# Nanobody variants against LYR motif-containing protein 5A

The starting design is a nanobody that sits across helices and a loop of LYR motif-containing protein 5A from leotiomyceta.

Starting design: EVQLVESGGGLVQPGRSLTLSCAASGFTIKLYFGGWYRQAPGKQRELVAAIVKDSINYADSVKGRFTISRDNAKNSIYLQMNSLRPEDTALYYCAAREISRLEPYWGQGTQVTVSS

Target: MSSSTSLRHQVIRIYKELLYLGREYPLGYDYFRPRLHKAFSSKANLTSETEIKKGIESAEYVKKEIEALYYLKRYRALKQRYSTPQ

The predicted pose of the binder on its target:
């Protein structure tokens, strides 16, 4: 279990989380999705662990910014869907 | 060249008001996430207020006291800070982010100091 395998999983995880959050982005999903794809695709050739970690950190800040925009009402509707018994 | 320039910081007494301004050049601010961050000594930088299109949000600690706005004709965002408290003392940064670019553009910051 190398650090690069762990970093790849972190990149995929944060990308999927951002895709999900972007569905209600104020400028619209048709704005959000292709730009998110471009942002991650433009960094797809990174091989440096340091550069990949910086990219993950930047993506986590974007996630926090989007979550702040949404504040919990819309998030609680989605959270309730995932947090109810199954 | 992309640039964000903050202004409006200063030393003020508790309970007073300040307006921070952030002028953008080299890009159109209305197509970006626009935000104000602050960093107090020894603390992490935190998001204070954000605006994207018509959506606005605030940190709980400033809600009701601070107002973010955008003037598209001046390509600028503003932070009206009312009822300032000593804990609002920080270096305030303007930031802008388009989703296709994960790293934001940052200004150099403007100092706000709230002290008697």
């Amino acid at each position: 279990m190398s650090s690069s395998t762990s970093l790849r999983h972190q990149v995929i995880r944060i990308y999927k989380e951002l895709l999900y959050l972007g569905r209600e982005y104020p400028l619209g999903y048709d704005y959000f999705r292709p730009r998110l794809h471009k942002a991650f695709s433009s960094k797809a050739n990174l091989t440096s662990e340091t550069e990949i970690k910086k990219g993950i950190e930047s993506a986590e800040y974007v996630k926090k910014e989007i979550e702040a925009l949404y504040y919990l009402k819309r998030y609680r509707a989605l959270k309730q869907r995932y947090s109810t018994p199954q | 060249e992309v640039q964000l320039v903050e202004s409006g910081g200063g030393l003020v007494q508790p309970g007073r008001s300040l307006t921070l301004s952030c002028a953008a050049s080299g890009f159109t601010i209305k197509l970006y996430f626009g935000g104000w961050y602050r960093q107090a000594p020894g603390k992490q930088r935190e998001l204070v207020a954000a605006i994207v299109k018509d959506s606005i949000n605030y940190a709980d600690s400033v809600k009701g006291r601070f107002t973010i706005s955008r003037d598209n004709a001046k390509n600028s965002i503003y932070l009206q800070m009312n009822s300032l408290r000593p804990e609002d003392t920080a270096l305030y940064y303007c930031a802008a982010r388009e989703i296709s670019r994960l790293e934001p553009y940052w200004g150099q910051g403007t100092q706000v100091t709230v002290s008697s």

The binder's CDR3 rests I99 against target Y25, F32, R35 and L36, and L102 against A39, F40, K43 and A59. CDR2 covers the target's Y25–L27 loop, while CDR1 reaches target Y31, E65 and L69. Numbering is sequential along each chain.

All structures and binding outcomes here are computed rather than measured. Each variant is compared with its parent, the best design so far.

## 1. F33->I and R97->W

F33 in CDR1 touches target E65 and L69. R97 in CDR3 touches V62 and forms a salt bridge with E65. Are these edits expected to increase affinity?

Prediction: No; a decrease is expected. No reliable pose emerges, and neither edit can be blamed alone.

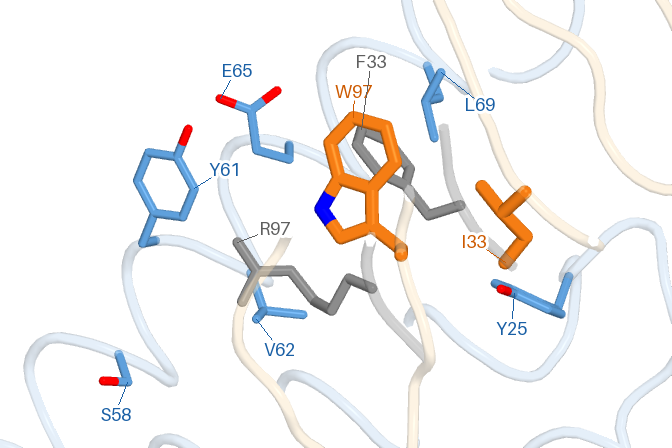
F33->I and R97->W near target V62, E65 and L69, with old side chains gray, new ones orange and target residues blue. In every panel, a dashed line is a polar contact in that particular model; the text goes by what most predictions agree on, which may be fewer bonds.

## 2. R97->V

Here only R97, the charged partner of target E65, changes. What does valine do to binding?

Prediction: It strengthens modelled binding and is carried forward. V97 still touches target V62 and E65, without the salt bridge. Binder L47 gains contact with target A68 and L72, and binder D60 with Y75, while CDR3 loses links to R35, K43 and S58. The smaller side chain may let the nanobody settle differently.

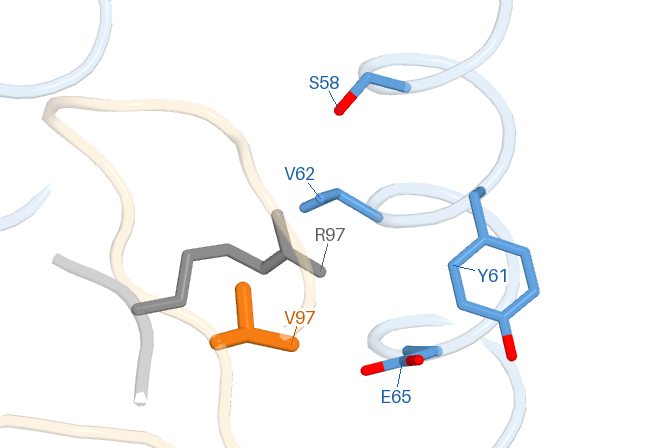
R97->V beside target Y61, V62 and E65.

## 3. L102->A

In CDR3, L102 now nestles among target L18, L36, A39, F40, A59 and V62. Where does the alanine variant land relative to the parent?

Prediction: Far below it, with no dependable pose. A methyl group probably leaves this hydrophobic pocket underfilled.

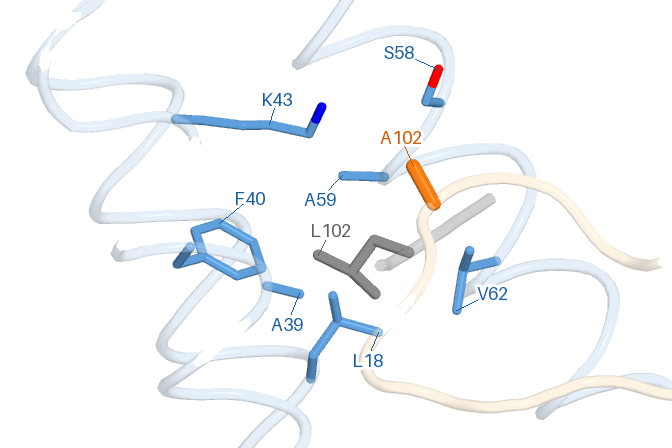
L102->A among target L18, F40 and V62.

## 4. L31->T and K53->W

L31 in CDR1 makes a backbone hydrogen bond to target Y31, and K53 in CDR2 touches target L27. Would these edits be a gain or a loss?

Prediction: A large loss, leaving the placement uncertain. Tryptophan may crowd the target loop, although the threonine could also contribute.

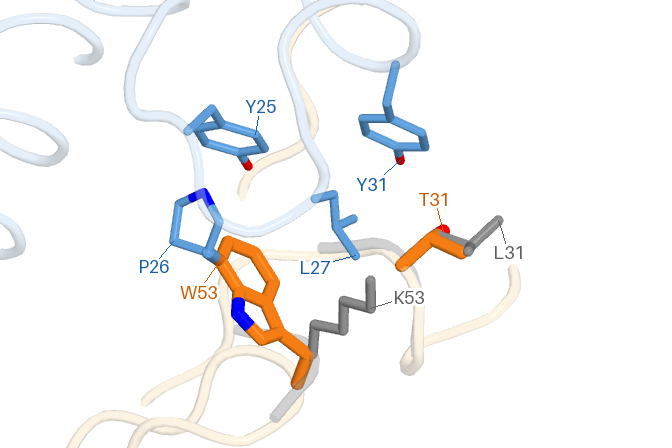
L31->T and K53->W near target L27 and Y31.

## 5. Y58->R and E98->R

Y58 in CDR2 grazes target L72, while E98 in CDR3 has no stable contact. Are two arginines expected to increase affinity?

Prediction: No; a large decrease is expected, with no clear pose. Added positive charge may suit this lysine- and arginine-rich site poorly.

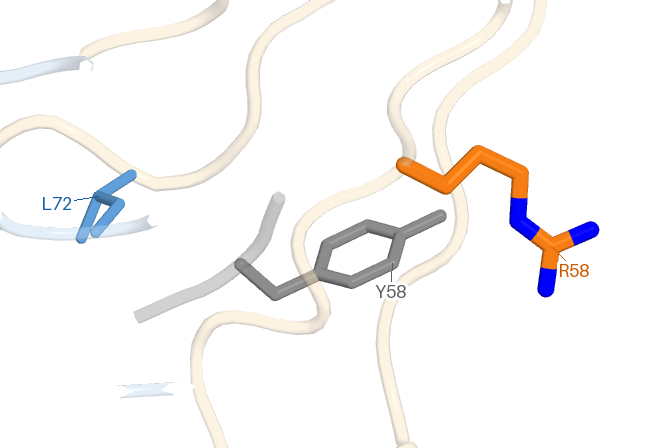
Y58->R near target L72, overlaid on the parent's pose.

## 6. Y58->Q and A59->I

Both CDR2 residues only brush target L72. What do these edits do to binding?

Prediction: They weaken modelled binding. Q58 makes a backbone hydrogen bond to target R76, I59 meets L72, and binder V52 gains L69. However, binder L47 loses target A68 and L72, and binder D60 loses Y75. Those framework contacts may be worth more than their replacements.

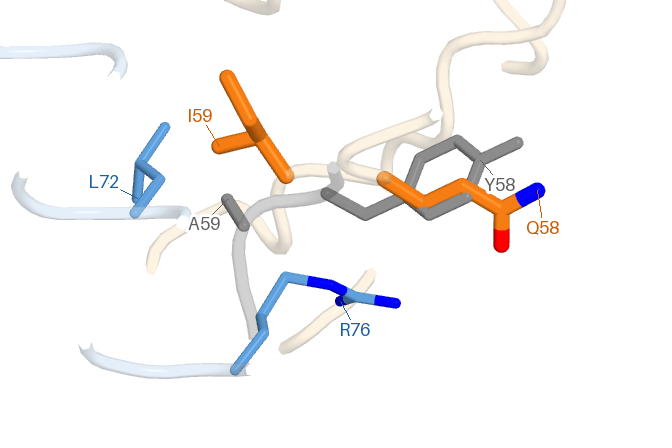
Y58->Q and A59->I beside target L72 and R76.

## 7. L102->I

Binder L102 fills the pocket around target F40, and its backbone hydrogen-bonds to S58. Where does its isomer land relative to the parent?

Prediction: Far below it, without a trustworthy pose. Isoleucine is equally large but branches nearer the backbone, suggesting that shape matters here.

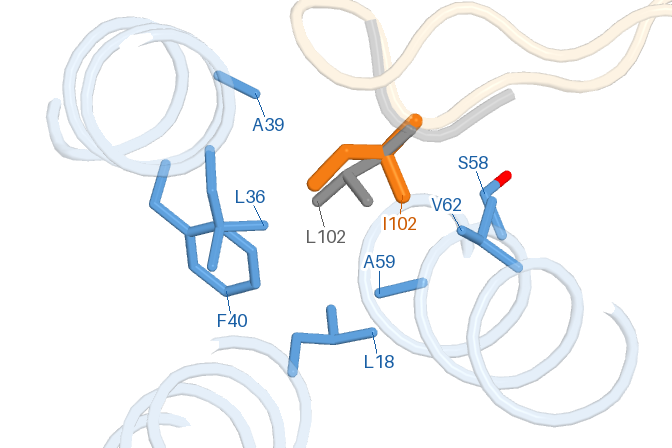
L102->I among target L18, L36 and F40.

## 8. N57->D

N57 in CDR2 lies against target L72. Would aspartate be a gain or a loss?

Prediction: A large loss, and the docking is unresolved. With size nearly unchanged, the likely cost is placing a charge against leucine or losing the amide's hydrogen-bond donor.

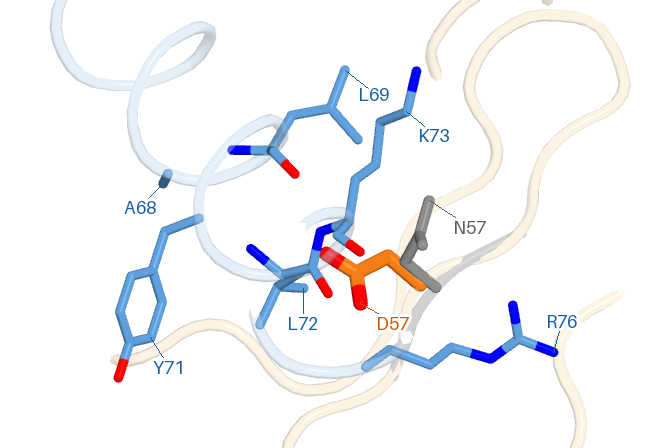
N57->D near target L72, K73 and R76, overlaid on the parent's pose.

## 9. S100->W

S100 in CDR3 touches target R35 and shares a backbone-to-backbone hydrogen bond with A39. Is tryptophan expected to increase affinity?

Prediction: No; a large decrease is expected. No convincing complex forms, perhaps because such close backbones leave no room for an indole ring.

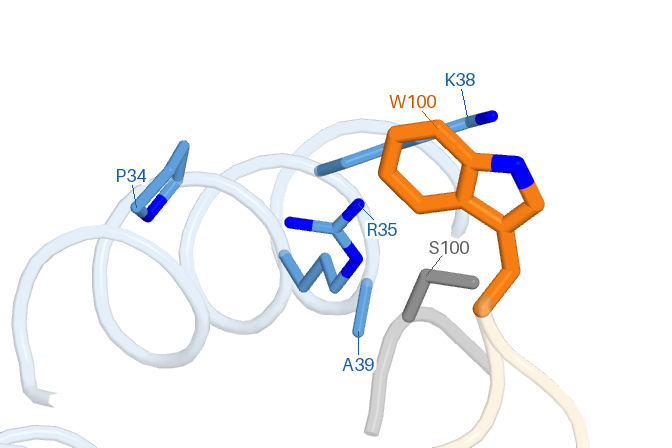
S100->W near target R35 and A39, overlaid on the parent's pose.

## 10. S100->Y

The same small serine sits against target R35 and A39. What does tyrosine do to binding?

Prediction: It greatly weakens modelled binding, and the pose is uncertain. Tyrosine keeps a hydroxyl, but its ring probably crowds the helix much as tryptophan would.

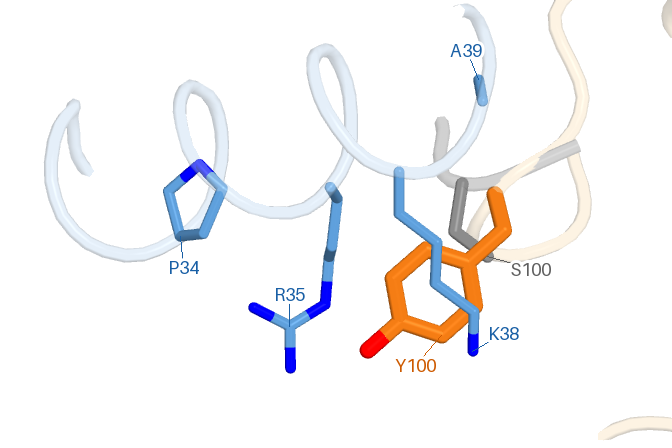
S100->Y near target R35, K38 and A39, overlaid on the parent's pose.

## 11. L102->T

Binder L102 touches nonpolar target residues including L18, L36 and F40. Where does the threonine variant land?

Prediction: Far below the parent, with no reliable placement. Short, polar and branched near the backbone, threonine probably lacks the reach and shape that leucine supplies.

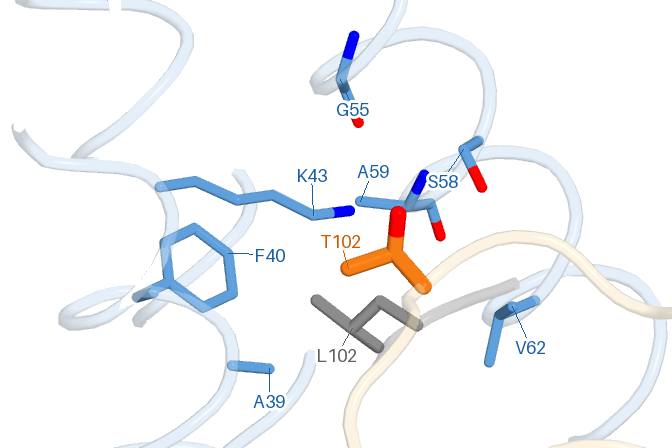
L102->T near target F40, A59 and V62, overlaid on the parent's pose.

## 12. K53->I

K53 in CDR2 leans on target L27. Would isoleucine be a gain or a loss?

Prediction: A large loss, without a settled pose. Despite the hydrophobic neighbour, a stiff, branched side chain may fit this loop less easily than flexible lysine.

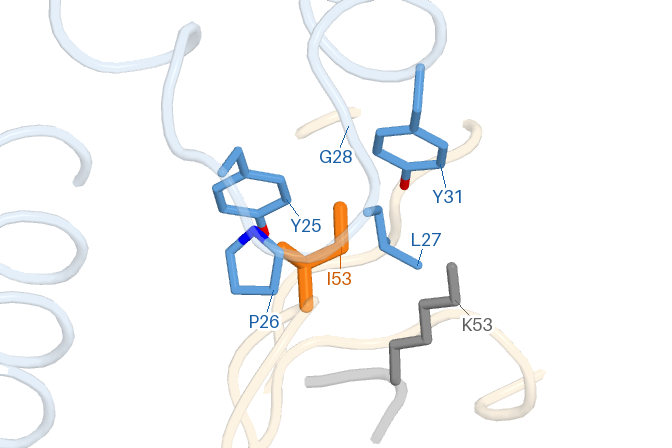
K53->I near target P26 and L27, overlaid on the parent's pose.

## 13. P104->S

P104, late in CDR3, rests on target Y61. Is serine expected to increase affinity?

Prediction: Yes, an increase is expected, and the edit is kept. S104 retains the Y61 contact and adds a hydrogen bond to target E65, which proline cannot donate. That plausibly outweighs a lost hydrogen bond between binder W106 and target Y61.

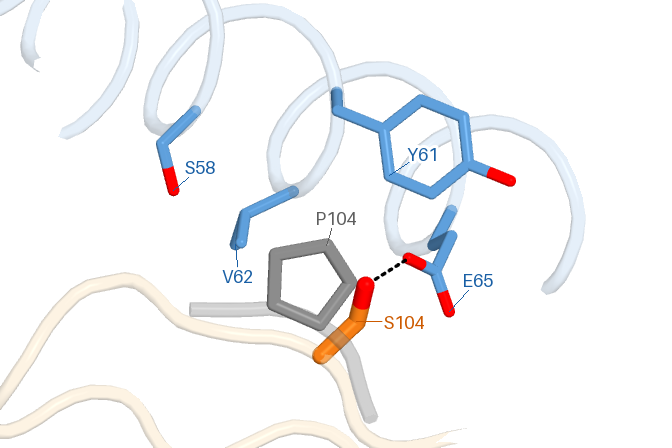
P104->S beside target Y61 and E65.

## 14. G34->M and K53->G

G34 in CDR1 makes no lasting target contact, while K53 in CDR2 touches target L27. What do these edits do to binding?

Prediction: They greatly strengthen modelled binding, and both are carried forward. M34 has no consistent target contact, G53 just skims L27, and binder F33 gains packing against target E65. These contacts hardly explain so large a gain. Methionine might brace the nanobody and glycine might relax CDR2, but neither effect is isolated.

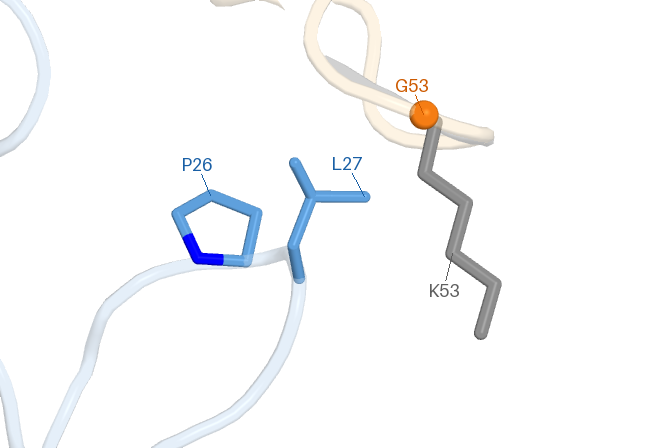
K53->G beside target P26 and L27.

## 15. V52->N and S55->P

In CDR2, V52 touches target Y25, P26, L27 and L69, and S55 touches P26. Where does this variant land relative to the parent?

Prediction: Far below it. N52 keeps only P26, and P55 has no stable contact. Binder F33 loses target E65, while binder K63 approaches the like-charged target R76. A polar amide probably suits this hydrophobic patch poorly, and proline may distort the loop; their shares cannot be separated.

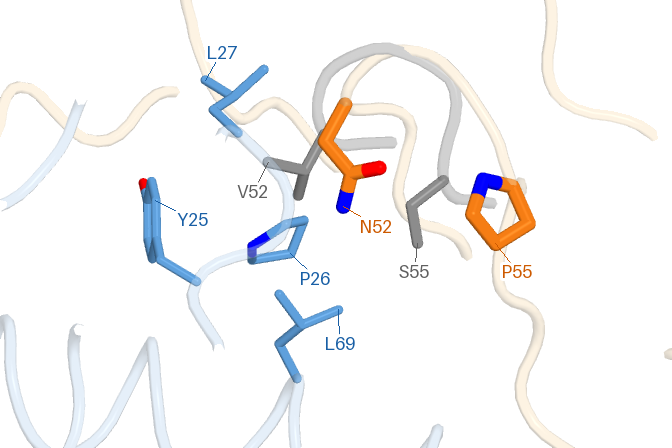
V52->N and S55->P near target Y25, P26, L27 and L69.

## 16. A59->R and S104->E

A59 in CDR2 grazes target L72. S104 in CDR3 touches target Y61 and hydrogen-bonds to E65. Would these edits be a gain or a loss?

Prediction: A large loss, with no credible pose. Glutamate probably repels target E65, though the bulky arginine may also interfere.

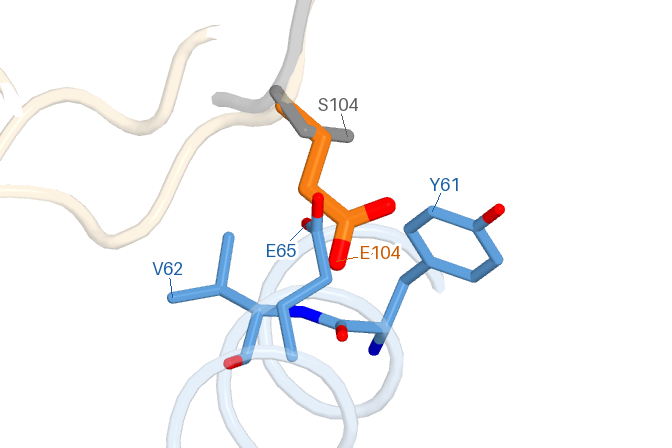
S104->E near target Y61 and E65, overlaid on the parent's pose.

## What the target wants

Variant 14 is the best overall, carrying G34->M, K53->G, R97->V and P104->S. It ranks far above the start, and its interface is predicted with confidence.

Final design: EVQLVESGGGLVQPGRSLTLSCAASGFTIKLYFMGWYRQAPGKQRELVAAIVGDSINYADSVKGRFTISRDNAKNSIYLQMNSLRPEDTALYYCAAVEISRLESYWGQGTQVTVSS

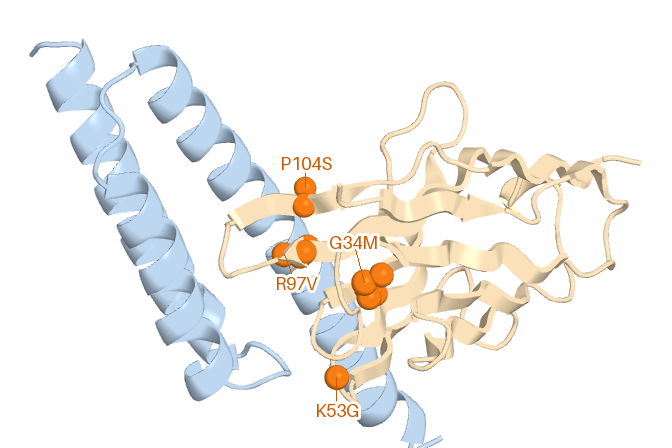
The final complex, with the target pale blue, the binder pale orange and side chains that differ from the start as orange spheres.

The predictions favor a hydrophobic CDR3 core: leucine at 102 in the pocket around target F40, compact V97 against target V62, and I99, which is never varied, against target F32. Small serines suit binder positions 100, close to the helix backbone, and 104, facing target E65.

Around this core, they favor nonpolar V52 on the target loop, neutral N57 beside target L72, and M34 together with G53. Binder F33 and framework residues L47 and D60 extend the interface along the target from E65 to K79.

They disfavor shortening or reshaping L102, large rings at 100, aspartate at 57 and isoleucine at 53. Paired edits also caution, less specifically, against tryptophan at 53 or 97, a polar residue at 52, an acid at 104 and added arginines.